User: The target is a glutathione-specific gamma-glutamylcyclotransferase from Rhodospirillales, and the binder is a nanobody, numbered sequentially along its chain.

Target sequence: MTADAIGDASDFWVFGYGSLMWDPCFTVAESSWGIVRGYHRALCILSVRNRGTWEQPGLALGLERGGSCRGRIFRIPPDAVATARAALWAREMPNEAYVPRLLSVRLDDGRRLPALVFVARPGHPQHVSHLPPSAAAIMVAEGRGQYGTALDYLRNVVAHLDGFGIADGPLHRILSLAEAIAGDAATG

Starting nanobody: QVQLAESGGGLVQPGGSLRLSCSASGGTDFFLREGWYRQAPGKQRELVASILNIGKEITNYADSVKGRFTISRDNVEKRVYLEMNNLKPEDTAVYYCNARALLKSYWGQGTQVTVSS

A model of the two together, with the target as the first chain:
Amino acid sequence: MTADAIGDASDFWVFGYGSLMWDPCFTVAESSWGIVRGYHRALCILSVRNRGTWEQPGLALGLERGGSCRGRIFRIPPDAVATARAALWAREMPNEAYVPRLLSVRLDDGRRLPALVFVARPGHPQHVSHLPPSAAAIMVAEGRGQYGTALDYLRNVVAHLDGFGIADGPLHRILSLAEAIAGDAATG
Amino acid sequence: QVQLAESGGGLVQPGGSLRLSCSASGGTDFFLREGWYRQAPGKQRELVASILNIGKEITNYADSVKGRFTISRDNVEKRVYLEMNNLKPEDTAVYYCNARALLKSYWGQGTQVTVSS
Repeated sequence: MTADAIGDASDFWVFGYGSLMWDPCFTVAESSWGIVRGYHRALCILSVRNRGTWEQPGLALGLERGGSCRGRIFRIPPDAVATARAALWAREMPNEAYVPRLLSVRLDDGRRLPALVFVARPGHPQHVSHLPPSAAAIMVAEGRGQYGTALDYLRNVVAHLDGFGIADGPLHRILSLAEAIAGDAATG
Repeated sequence: QVQLAESGGGLVQPGGSLRLSCSASGGTDFFLREGWYRQAPGKQRELVASILNIGKEITNYADSVKGRFTISRDNVEKRVYLEMNNLKPEDTAVYYCNARALLKSYWGQGTQVTVSS
């Protein structure tokens, strides 16, 4: 699916599982909470510009196949669709590490709707899967890019997930390990 | 305790080649990243090449050595190599092996590489 393939004649819905949940880059007519089945949230994308470099990559969120993911769904009004599409592609697609997909989301109010979701692109050089928590923690603790550290990125992710009441034990575990690594480096 | 030892340095003419080797002893720790750094007199230590092991090998090279140097790893012998080709006087430095485990990075003592005519 390309930016030109998504029509602008009707409402469309966007599902956020990371920073879009608290910092949408588009006009929102309506928002709710929901679940995508068949994908789970993970630190599975190498961050090589924003929160790391190719020399010392950090990690960023993506969706990988398997399980389910609770997140936030947004309706974009028809007159804002073209602008929203451009903003989303600029934000999510510059390295094509994600694939835009239309996935069914079950909303908390009982509706089931197709929504645009950016999932990890299998086989992409920036896609990594099944990282042990210890490896992820080192990369988070050491990644630094144009927007700051991968550690600050993960702190912010976990804080927002906690504030939304979304449980994510694996991210908490990685954050705890990364904090320990960063604390030892600062005292040493 | 893990210890790293470098070998293979020496004096070579411009255009020549050297192969550095780094061996690890005293442990069985998984190394997330292994690499080579160098430091010339009066300069900061800089990364030369690295391997990140995350289910696949991702290699990175300093721009100044791309196409001339190759990093590789032998998991059976627990060694990391740096093949250095088309050496230039500006490659003259002490070369250090580095390995990153979970809580700690390990460094070798360094091996001198001198490129002069």

How does this design sit?

Expert: All structures and changes in binding described here are predictions, not measurements. The nanobody spans a helical patch and neighbouring loops. At the helix, its CDR1 residue L32 packs against target A135 and I138, while CDR3 residues R100 and L102 also meet I138, with L102 reaching S134. Binder R33 and R100 both form salt bridges with target E142.

On the loop side, CDR2 places L52 against target P57 and I54 against target V128 and L131, and its K56 hydrogen-bonds to the backbone of target H127. Framework residues L47 and N60 rest on target E55. Each candidate is compared with the template, the best design so far.

User: What does R100T do?

Expert: The modelled interface deteriorates. R100 in CDR3 packs on target I138 and pairs with E142, whereas the threonine candidate has no reliable placement. A short, neutral side chain probably cannot replace either the reach or the charge. The template keeps R100.

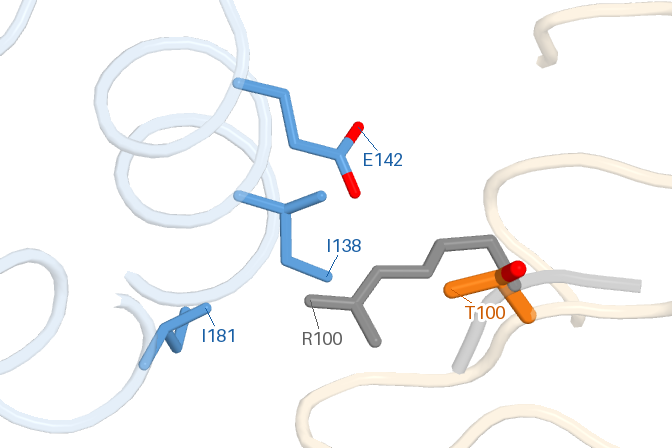
R100T is shown near target I138, E142 and I181, with the old side chain gray, the new one orange and target residues blue. Each close-up shows one of several predicted models, with close polar atoms joined by dashes; a bond that most other predictions lack is treated as absent in the text.

User: And L103M, also in CDR3?

Expert: It improves the modelled interface. L103 has no consistent contact, but methionine packs against target I181 and D184, and binder L102 now touches I181 too. The longer, flexible side chain seems to reach a helical surface that leucine misses. L103M enters the template.

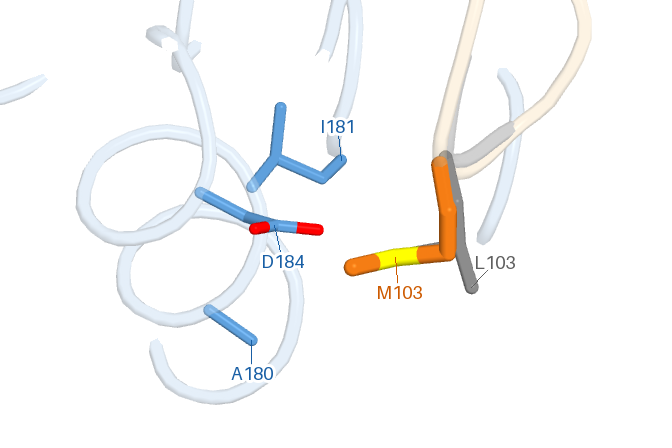
L103M is shown with target A180, I181 and D184.

User: How does R100N fare?

Expert: The modelled interface deteriorates sharply. Arginine's packing on target I138 and salt bridge to E142 give way to an uncertain pose. Asparagine can hydrogen-bond but, like threonine, is short and uncharged, suggesting that polarity alone is not enough. R100 stays.

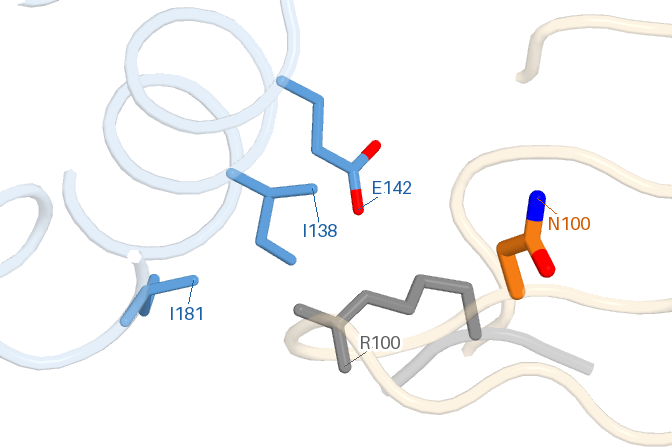
R100N appears beside target I138, E142 and I181.

User: What about R33Y in CDR1?

Expert: A large deterioration of the modelled interface follows. R33 forms a salt bridge with target E142, and with tyrosine the nanobody finds no convincing position. The ring offers bulk but no positive charge, so the lost pairing is a likely cause. The substitution is dropped.

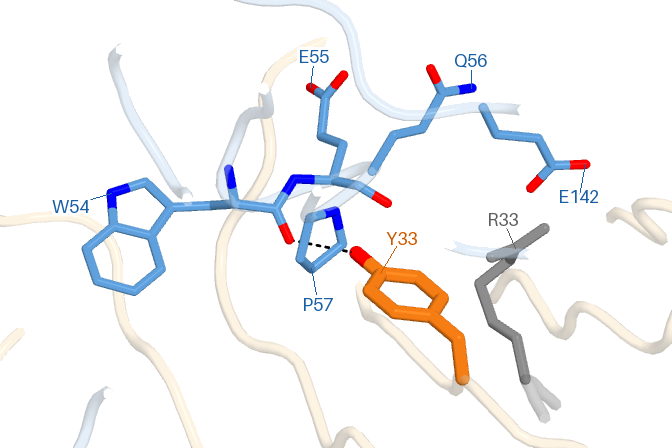
R33Y is drawn with target W54, E55, Q56, P57 and E142.

User: What happens with L32P next door?

Expert: The modelled interface deteriorates greatly. In the template, L32 lies against target A135, I138 and M139, a nonpolar stretch of helix; with proline, the binding arrangement is unclear. Proline has less reach and restricts the backbone, and either could disturb that fit. Leucine is retained.

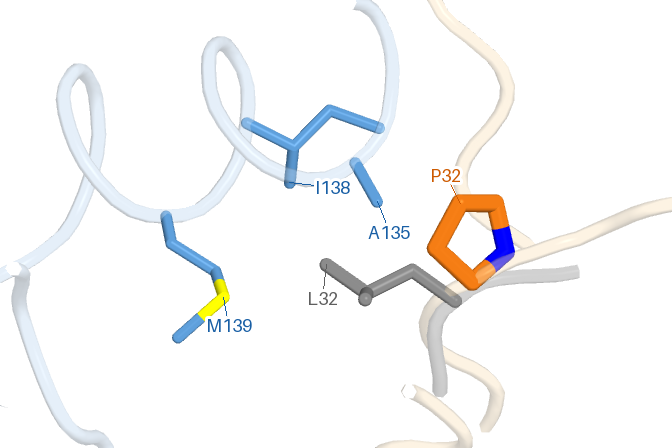
L32P is shown against target A135, I138 and M139.

User: How does L52I/K56R in CDR2 compare?

Expert: With this pair, the modelled interface improves. I52 packs on target P57 as leucine does, and R56 keeps lysine's hydrogen bonding to the backbone of target P125 and H127. Elsewhere, binder N60 gains a hydrogen bond to the backbone of target W54, while binder L32 loses contact with A135.

The substituted positions keep their partners, so the contacts do not clearly explain the gain, and neither substitution can be credited alone. Both join the template.

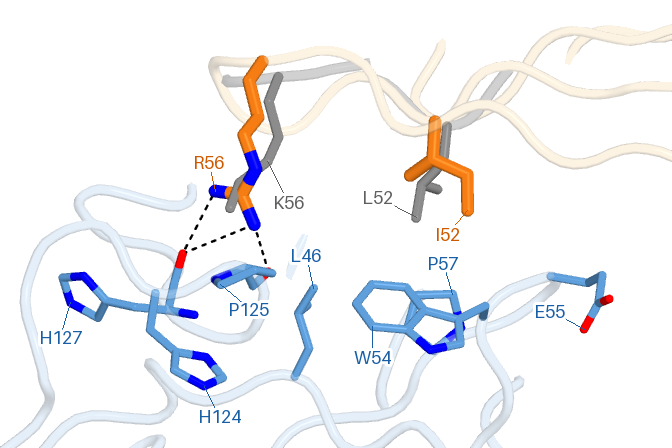
L52I/K56R is shown among target L46, W54, E55, P57, H124, P125 and H127.

User: What comes of I58S/L102K?

Expert: The modelled interface deteriorates badly. In the template, I58 in CDR2 packs on target W54, and L102 in CDR3 on S134 and I138; the candidate has no dependable pose. Serine removes nonpolar bulk and lysine brings charge beside a hydrophobic residue, so either or both could be responsible. Neither is kept.

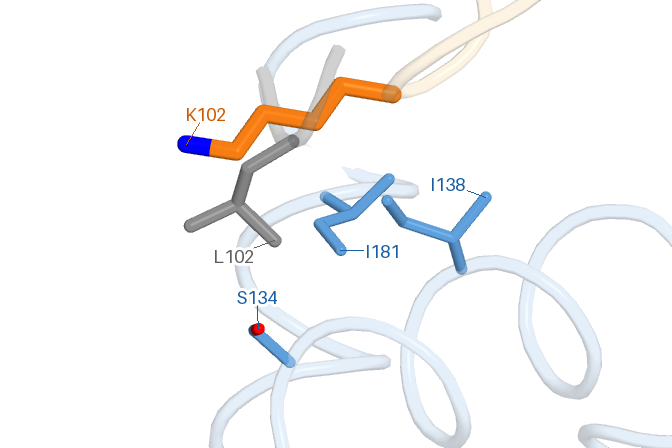
The L102K substitution is shown with target S134, I138 and I181.

User: And G55T?

Expert: Here the modelled interface deteriorates steeply. G55 in CDR2 makes no persistent target contact, yet threonine leaves the placement unresolved, so lost contacts offer no direct explanation. The loop may need glycine's backbone freedom or lack room for a branched side chain. Glycine remains.

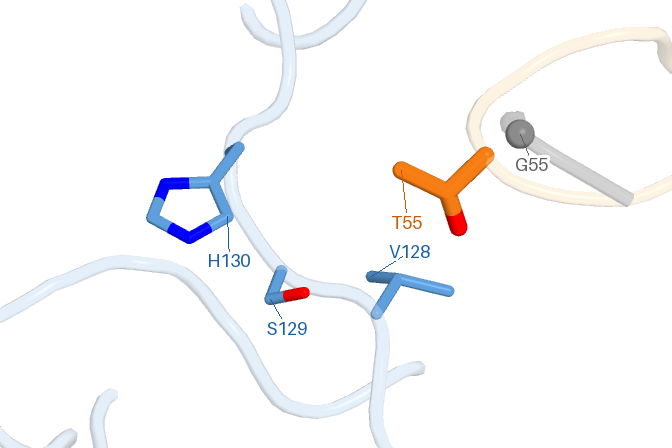
G55T is drawn near target V128, S129 and H130.

User: What is the result of R33K/L102H?

Expert: It is a large deterioration of the modelled interface. The template has R33 paired with target E142 and L102 against S134 and I138, but this candidate cannot be placed with confidence. Lysine keeps the charge without arginine's broad hydrogen-bonding head, and histidine is more polar than leucine. Their effects cannot be separated, and the template is unchanged.

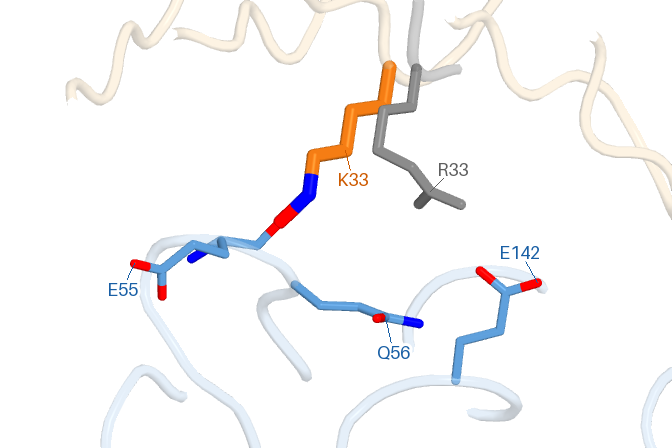
The R33K substitution appears with target E55, Q56 and E142.

User: How about L32R/R100K?

Expert: The modelled interface deteriorates heavily. Binder L32 and R100 both pack on target I138, and R100 also lies against E142 and forms a salt bridge with it. No clear pose emerges after the substitutions. Charge at 32 may suit the nonpolar patch poorly, and lysine may not reproduce arginine's geometry, but the pair cannot show which matters. Both are set aside.

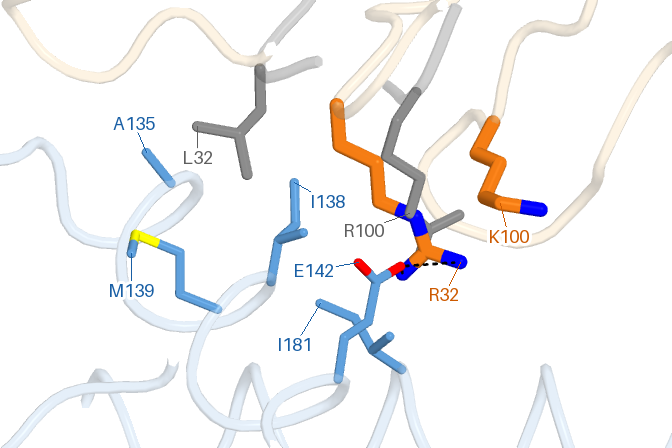
L32R/R100K is shown with target A135, I138, M139, E142 and I181.

User: What does I52D do in CDR2?

Expert: It makes the modelled interface deteriorate severely. I52 packs against the ring of target P57, while the aspartate candidate lacks a trustworthy placement. Leucine and isoleucine both make this contact, suggesting a need for nonpolar bulk; a carboxylate may also be costly to bury or repelled by target E55. I52 stays.

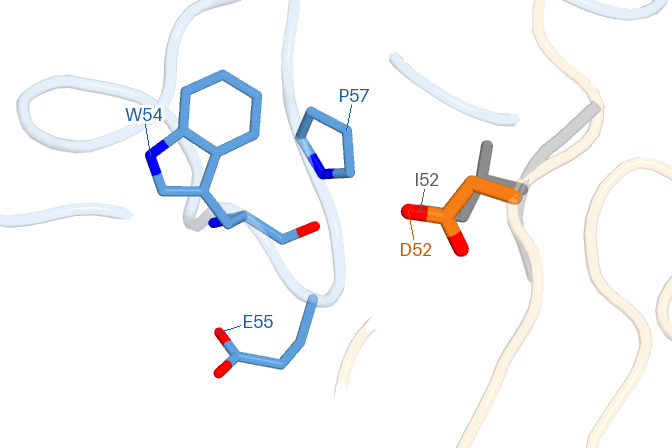
I52D, laid onto the template's pose, is shown with target W54, E55 and P57.

User: And L32N/R56K?

Expert: The modelled interface deteriorates by a wide margin. The template's L32 packs on target I138 and its R56 hydrogen-bonds to the backbone of P125 and H127, whereas the candidate's position is uncertain. Lysine makes those same bonds in an earlier template, so suspicion leans toward the polar asparagine, though this pair does not isolate it. Neither carries forward.

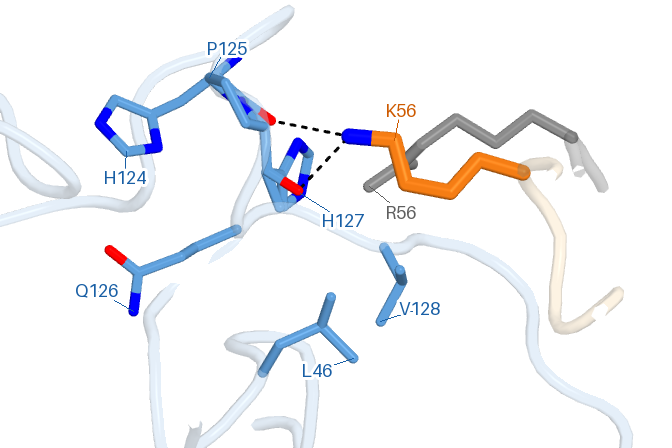
The R56K substitution is drawn with target L46, H124, P125, Q126, H127 and V128.

User: How does M103F turn out?

Expert: The modelled interface improves. Methionine at this CDR3 position packs on target I181 and D184; phenylalanine keeps those contacts and adds A180. Its broad ring probably covers more of the helix than either methionine or leucine can. F103 becomes part of the template.

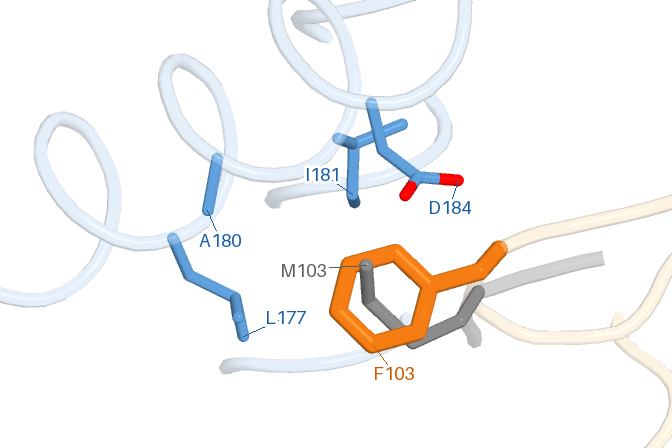
M103F is shown against target L177, A180, I181 and D184.

User: What about L32G?

Expert: The modelled interface deteriorates drastically. L32 rests on target A135 and I138, and with glycine no credible pose is found. Removing the side chain removes that packing and may loosen CDR1. Together with the other candidates changed here, this suggests a need for a sizeable nonpolar side chain. L32 is kept.

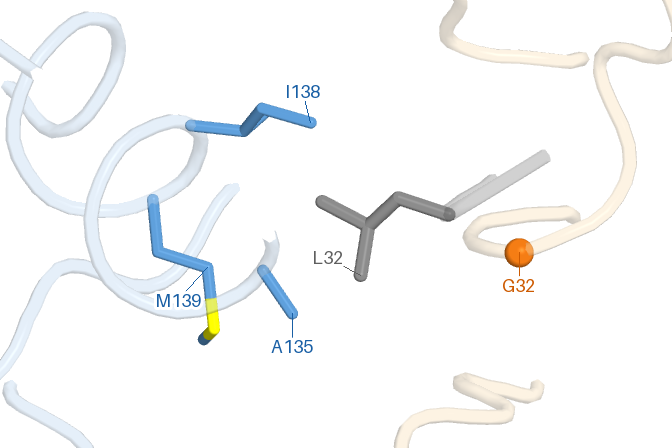
L32G appears beside target A135, I138 and M139.

User: What happens with I54W?

Expert: A major deterioration of the modelled interface results. I54 in CDR2 fits against target L46, V128 and L131, but the tryptophan candidate has no well-defined placement. Both side chains are hydrophobic, so the larger, rigid ring probably crowds this site. The template keeps isoleucine.

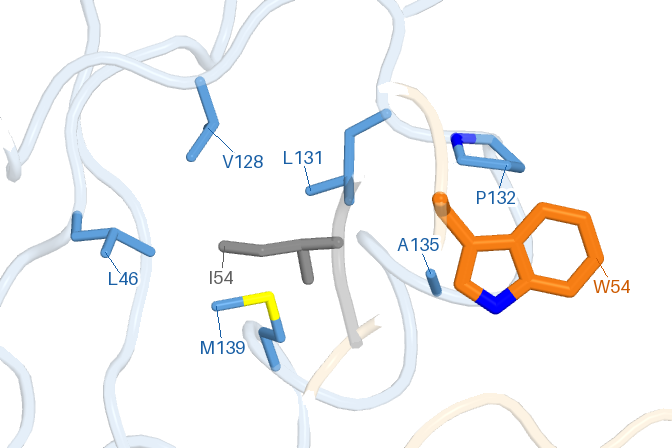
I54W is shown among target L46, V128, L131, P132, A135 and M139.

User: Which design is best overall?

Expert: It is the template carrying L52I/K56R/L103F. Its modelled interface improves greatly over the start, although the predicted arrangement is only moderately confident.

Final nanobody: QVQLAESGGGLVQPGGSLRLSCSASGGTDFFLREGWYRQAPGKQRELVASIINIGREITNYADSVKGRFTISRDNVEKRVYLEMNNLKPEDTAVYYCNARALFKSYWGQGTQVTVSS

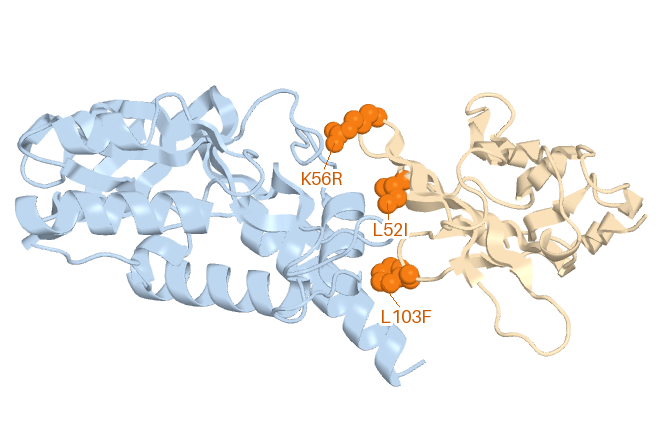
The whole final complex is shown with the target pale blue, the binder pale orange and the side chains that differ from the start as orange spheres.

User: What does this target want from a binder?

Expert: The predictions favor nonpolar packing on the helices alongside positive charge at target E142. Binder R33 and R100 supply that charge, and L32 covers target A135 and I138, with F30 also touching A135. Binder L102 spans target S134, I138, L177 and I181, and an aromatic F103 extends the contact over A180, I181 and D184.

On the loop side, they favor medium-sized hydrophobic side chains: binder I52 on target P57, I54 on L46, V128 and L131, and I58 on target W54. Binder R56 hydrogen-bonds to the backbone of target P125 and H127, and N60 to that of target W54.

They argue against neutral replacements for R33 or R100, proline or glycine at binder position 32, an acid at 52, tryptophan at 54 and threonine in place of G55. Lysine at 33 or 100 and polar or charged residues at 32, 58 or 102 also look unfavorable, but that evidence comes only from paired substitutions.